Client: The target is a periplasmic protein from Planctomycetota: MPLFDATLAERVGSAIQTNPYLSGRTLRFEAHEGRITLNGVVASYFQKQMAQEVLKRVEGVEQIENQLEVSWC

The starting antibody Fv, numbered sequentially along each chain, is: VH: EVQLVQSGAEVKKPGASVKVSCKASGYTSTNAVMHWVRQAPGQGLEWIGGISPSSGYTFYRRKFQGRVTMTADTSTSTVYMELSSLRSEDTAVYYCARETSTTVSSLFYWGQGTLVTVSS VL: DVQVTQSPSSLSASVGDRVTITCRSSQSLLLLPFFNDLSWYLHKPGKAPQLLIYEVSNRASGVPDRFSGSGSGTDFTLTISSLQPEDFATYYCQQFFKDQATFGQGTKVEIK

Consultant: All structures and binding effects here are computed estimates, untested by experiment.

Client: Would heavy G56A/T103M/V104A be expected to bind less well than the starting template?

Consultant: Yes, weaker binding is predicted. Heavy V104, in CDR-H3, nestles among target Y45, Q49, Q52 and N66, whereas alanine offers only a backbone hydrogen bond to Q52. The other positions stay peripheral, so lost packing is the likeliest cause.

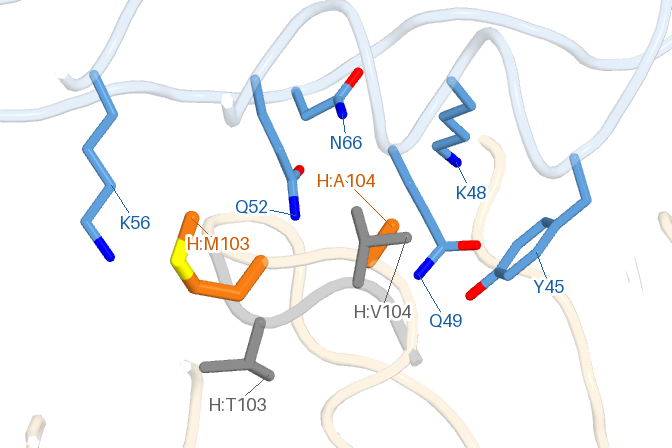
Heavy T103M/V104A near target Y45, Q49, Q52 and N66, with old side chains gray, new ones orange and target residues blue. Each close-up shows one of several predicted models, with close polar atoms joined by dashes; the description keeps to bonds found in a majority of the models.

Client: Suppose someone swaps in heavy V33P/G56D/Y57R. Is that an upgrade?

Consultant: No, a large predicted downgrade, with no reliable binding arrangement. In the template, heavy V33 meets target Y45, heavy G56 grazes target W72, and heavy Y57 covers target S44, V70, S71 and W72. Proline and new charges may disturb that packing.

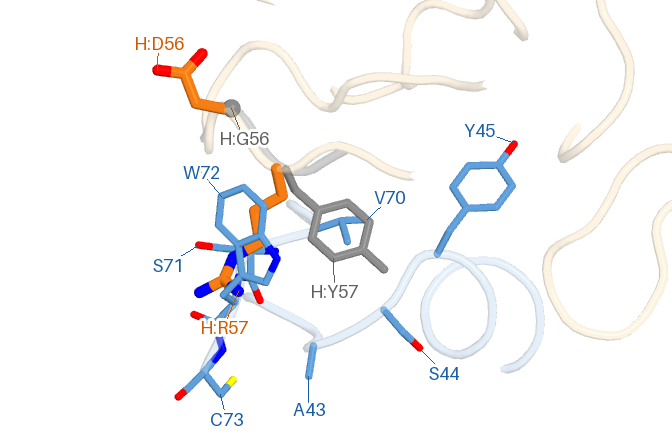
Heavy G56D/Y57R laid onto the template's pose, near target V70 and W72.

Client: How would heavy G56I/T58Y with light L31W change the interaction?

Consultant: It is predicted to weaken it. Both CDR-H2 replacements engage target W72 more closely, while light W31 loses leucine's glancing contact with target F46. These contacts don't explain the decline.

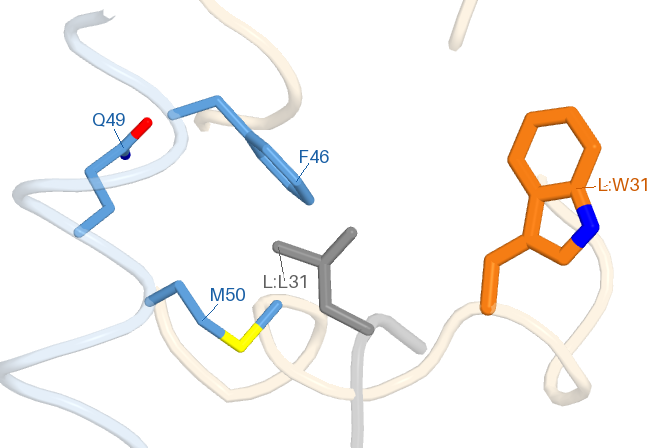
Light L31W near target F46, Q49 and M50.

Client: Would heavy S52Y tighten or loosen the grip?

Consultant: Loosen it, by prediction. Serine only brushes target V70; tyrosine lies against E69 and V70 and hydrogen-bonds to the L68 backbone. Accommodating the ring may cost more than those contacts repay.

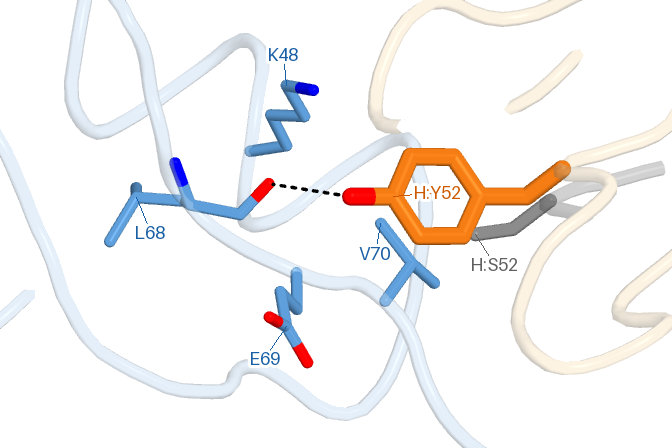
Heavy S52Y near target L68, E69 and V70.

Client: Is heavy Y57H predicted to bind less well than the template?

Consultant: Yes, weaker binding is expected. Histidine keeps target V70 and W72 but loses S44 and S71, suggesting that the smaller ring covers these loops less effectively.

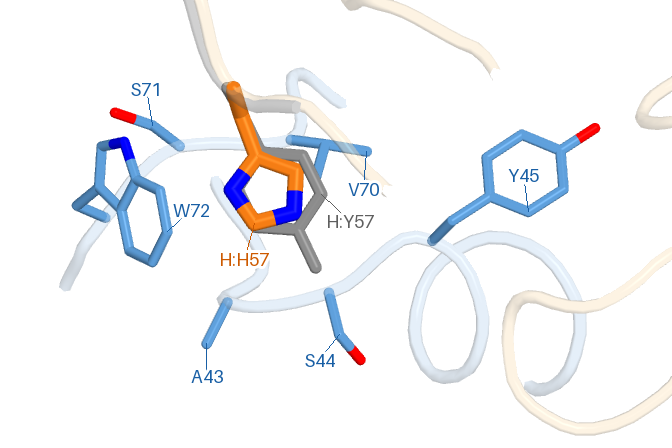
Heavy Y57H near target S44, V70, S71 and W72.

Client: Would heavy N31I/F59I/S105I with light L32W be an upgrade?

Consultant: No, a steep predicted downgrade, and the mutant cannot be placed reliably. Heavy N31 originally hydrogen-bonds to the target's Q67 backbone, heavy F59 and S105 flank target Y45, and light L32 meets target M50. Lost polarity or crowding could be responsible.

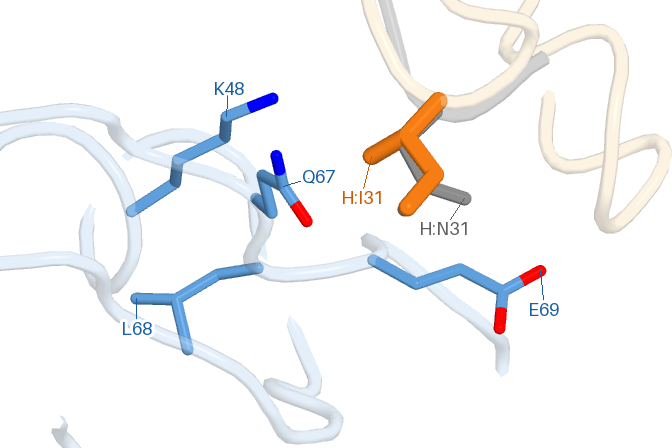
Heavy N31I near target K48, Q67 and E69.

Client: What would heavy S55N/Y57R/E99D with light L31E do to the interaction?

Consultant: Weaken it greatly, in a prediction that leaves the geometry uncertain. Heavy E99 normally hydrogen-bonds to target Y45 and pairs with K48, and aspartate may fall short. The CDR-H2 contacts around target V70 are also at risk, so no single replacement takes the blame.

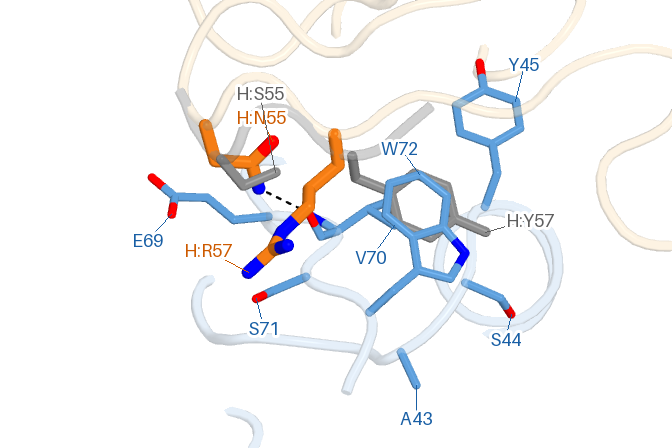
Heavy S55N/Y57R near target E69, V70 and W72.

Client: Would heavy H35I/S55E with light F96V tighten or loosen the grip?

Consultant: Loosen it sharply, as modelled, with no dependable complex. Heavy H35 and light F96 both contact target Y45 in the template, while heavy S55 adjoins target E69. Removing rings near Y45 and adding an acid near E69 could both hurt.

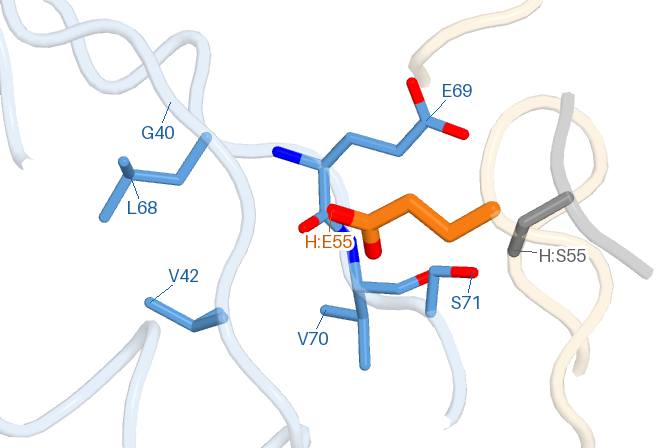
Heavy S55E laid onto the template's pose, near target E69, V70 and S71.

Client: Would weaker binding be expected from light D37N?

Consultant: No, better binding is predicted, and this becomes the template. The CDR-L1 hydrogen bond to target Q49 fades to a marginal contact, while heavy N31 gains packing with target Q67. Removing a charge that is costly to shield from water may explain the benefit.

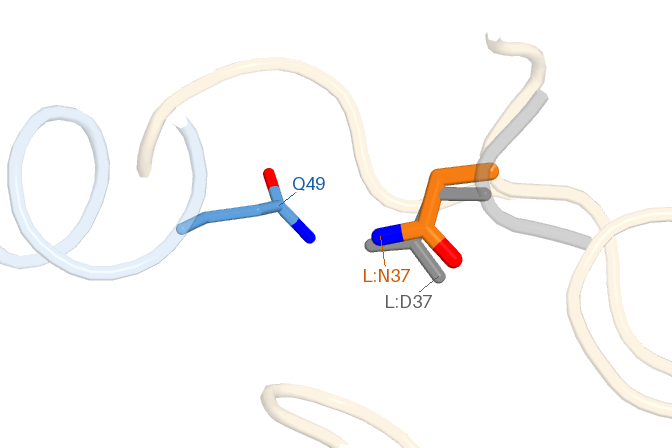
Light D37N beside target Q49.

Client: Suppose someone swaps in light F34N. An upgrade?

Consultant: More of a wash, by prediction. Phenylalanine rests against target R57 and asparagine hardly reaches it, so that contact seems to contribute little here. The template stays.

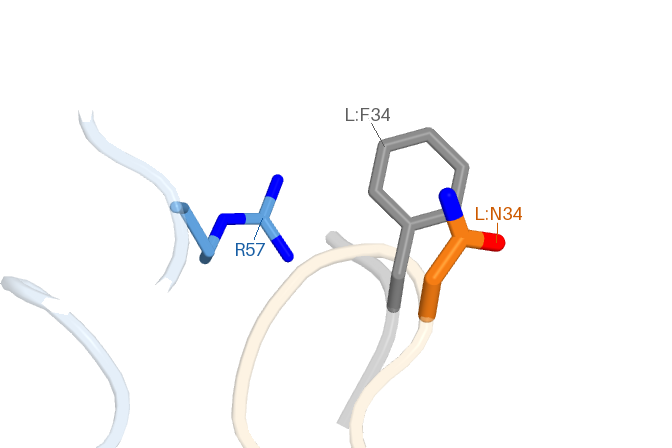
Light F34N beside target R57.

Client: How would heavy N31R/V33I/S101T change the interaction?

Consultant: No real change is predicted, so the template stands. Heavy R31 adds a salt bridge to target E69, and heavy I33 still meets target Y45. However, hydrogen bonds from heavy 101 to target E65 and heavy H35 to target Y45 disappear, perhaps cancelling the gain.

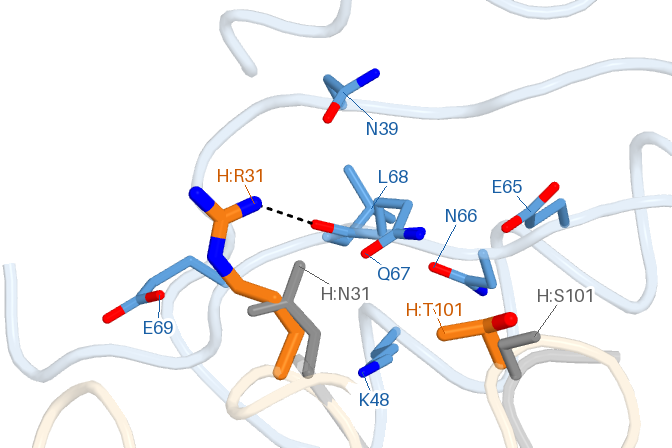
Heavy N31R/S101T near target E65, N66 and E69.

Client: Tighter or looser with heavy S52G/Y57L/E99D?

Consultant: Far looser, in a prediction too uncertain to assign contacts. Glycine may make CDR-H2 floppier, leucine removes the ring beside target W72, and aspartate shortens the reach toward target Y45. Their effects cannot be separated.

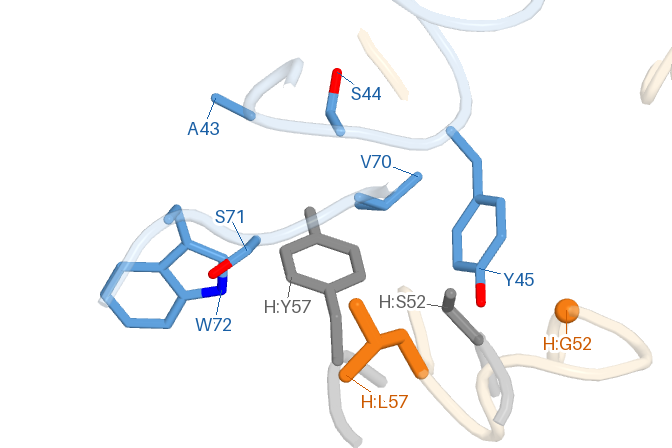
Heavy S52G/Y57L near target V70, S71 and W72.

Client: Would light V56A be expected to bind less well?

Consultant: No, comparable binding is predicted, and it isn't kept. Neither side chain at this CDR-L2 position consistently touches the target, though some heavy-chain contacts shift.

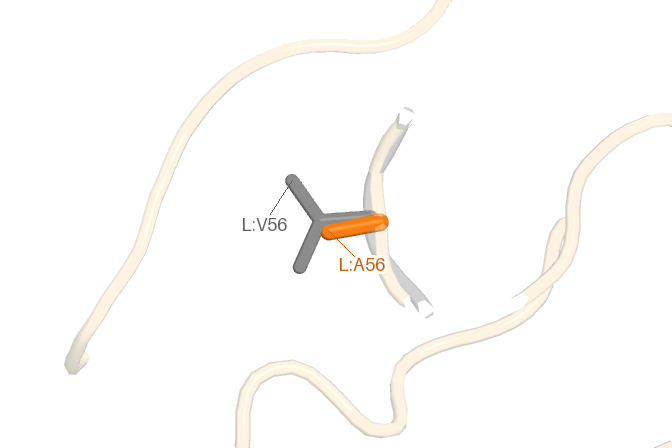
Light V56A, with the old binder laid onto the new pose and no target residue close enough to draw.

Client: Is heavy V33M/Y57L/T103L with light K98M an upgrade?

Consultant: No, a predicted wash, leaving the template unchanged. Heavy L57 preserves contact with target V70, S71 and W72, heavy M33 adds target V70, and light M98 gains a backbone hydrogen bond to target Q49. Meanwhile, heavy L103 drifts from target Q52, and heavy H35 and V104 lose contacts with target Y45. Leucine at heavy 57 is thus tolerable in this company.

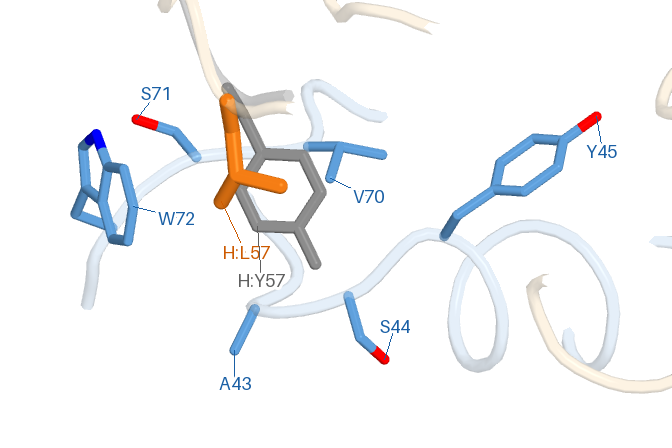
Heavy Y57L near target V70, S71 and W72.

Client: How would heavy V33I/S101T with light L29D affect the interaction?

Consultant: It is predicted to strengthen it, and all three enter the template. Heavy T101 keeps serine's hydrogen bonds to target E65 and N66 and adds packing from E65 to Q67; threonine's branched shape may suit this pairing with a strand. Heavy I33 stays against target Y45, while light 29 still makes no lasting contact. Credit belongs to the combination.

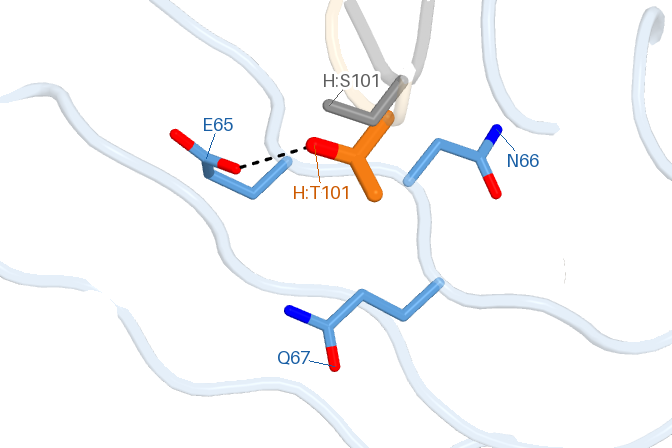
Heavy S101T beside target E65, N66 and Q67.

Client: Would heavy N31R/A32V with light L30P/A101G tighten or loosen the grip?

Consultant: Tighten it, as modelled, making this the template. Heavy R31 retains the hydrogen bonds to target K48 and Q67, adds one to N39, and forms a salt bridge with E69. The other replacements stay off the target but may shape the loops. Since arginine also appears in a neutral mutant, context probably matters.

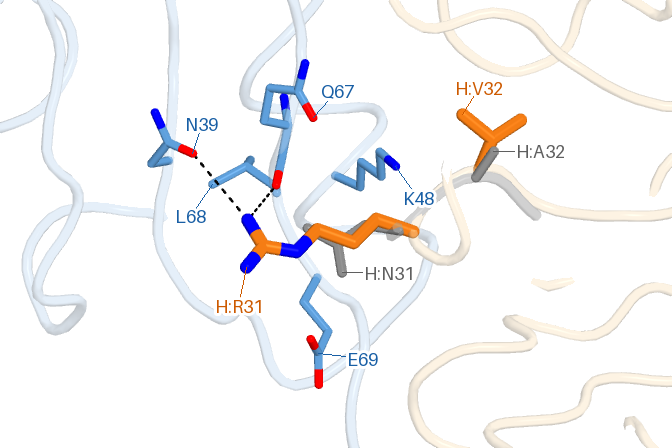
Heavy N31R/A32V near target N39, Q67 and E69.

Client: Would heavy S54Y/Y57V/T101H with light F35Y be expected to bind less well?

Consultant: Yes, much weaker binding is predicted. Heavy Y54 gains packing against target E69, but heavy V57 loses target S44 and Y45, and heavy H101 loses the hydrogen bond to target E65. Light Y35 hydrogen-bonds to target Q49 but leaves F46. The losses plausibly accumulate.

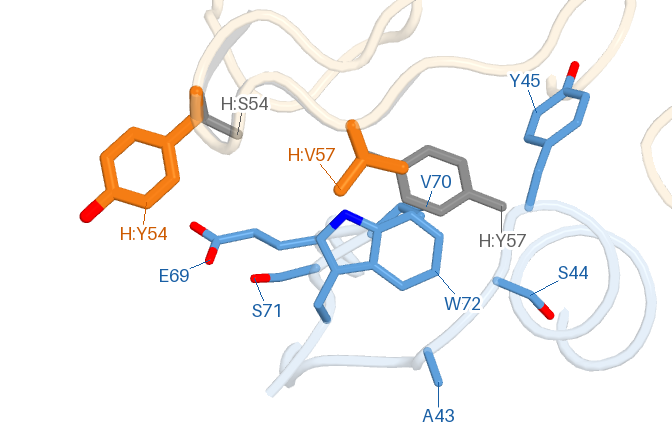
Heavy S54Y/Y57V near target S44, Y45, E69 and W72.

Client: Suppose someone swaps in heavy V104S. Is that an upgrade?

Consultant: No, a predicted downgrade. Valine fills the space among target Y45, K48, Q49, Q52 and N66, while the smaller, polar serine only skims its edge. As with the alanine mutant, this suggests that nonpolar bulk matters here.

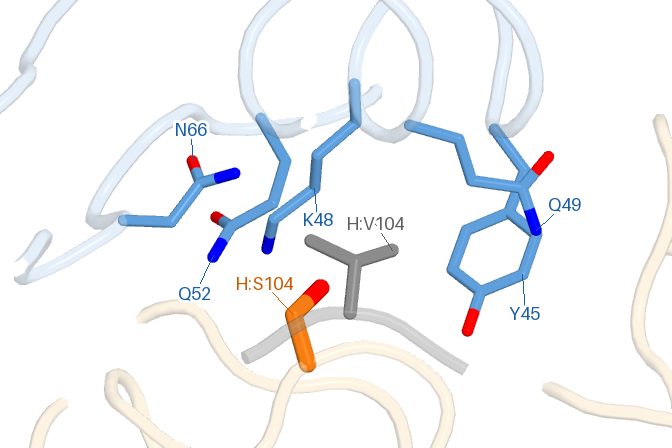
Heavy V104S near target Y45, K48, Q49, Q52 and N66.

Client: Which design comes out best overall?

Consultant: The one carrying heavy N31R/A32V/V33I/S101T and light L29D/L30P/D37N/A101G, predicted to bind far better than the start, with a confidently modelled interface: VH: EVQLVQSGAEVKKPGASVKVSCKASGYTSTRVIMHWVRQAPGQGLEWIGGISPSSGYTFYRRKFQGRVTMTADTSTSTVYMELSSLRSEDTAVYYCARETTTTVSSLFYWGQGTLVTVSS VL: DVQVTQSPSSLSASVGDRVTITCRSSQSDPLLPFFNNLSWYLHKPGKAPQLLIYEVSNRASGVPDRFSGSGSGTDFTLTISSLQPEDFATYYCQQFFKDQGTFGQGTKVEIK

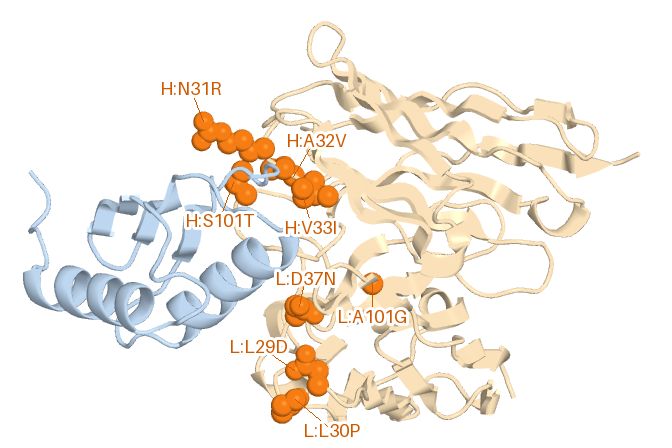
The final complex, with the target pale blue, the binder pale orange and side chains that differ from the start as orange spheres.

Client: What does this target want from a binder?

Consultant: The predictions favor surrounding target Y45 with nonpolar side chains at heavy I33, F59 and V104 and light F96, plus hydrogen-bond partners at heavy E99 and S105. Single replacements best support valine at heavy 104, tyrosine at heavy 57, a small residue at heavy 52 and neutral asparagine at light 37.

In combination, they also favor heavy T101 along the target's E65–N66 strand and positive heavy R31 beside target E69. Light F34 and F35 cover the target helix around M50 and E53, although the light F34 ring appears dispensable in an earlier template.

They argue against shrinking heavy 104 or putting a bulky ring at heavy 52 and, less certainly, against shortening heavy E99. Added contacts alone do not ensure better predicted binding.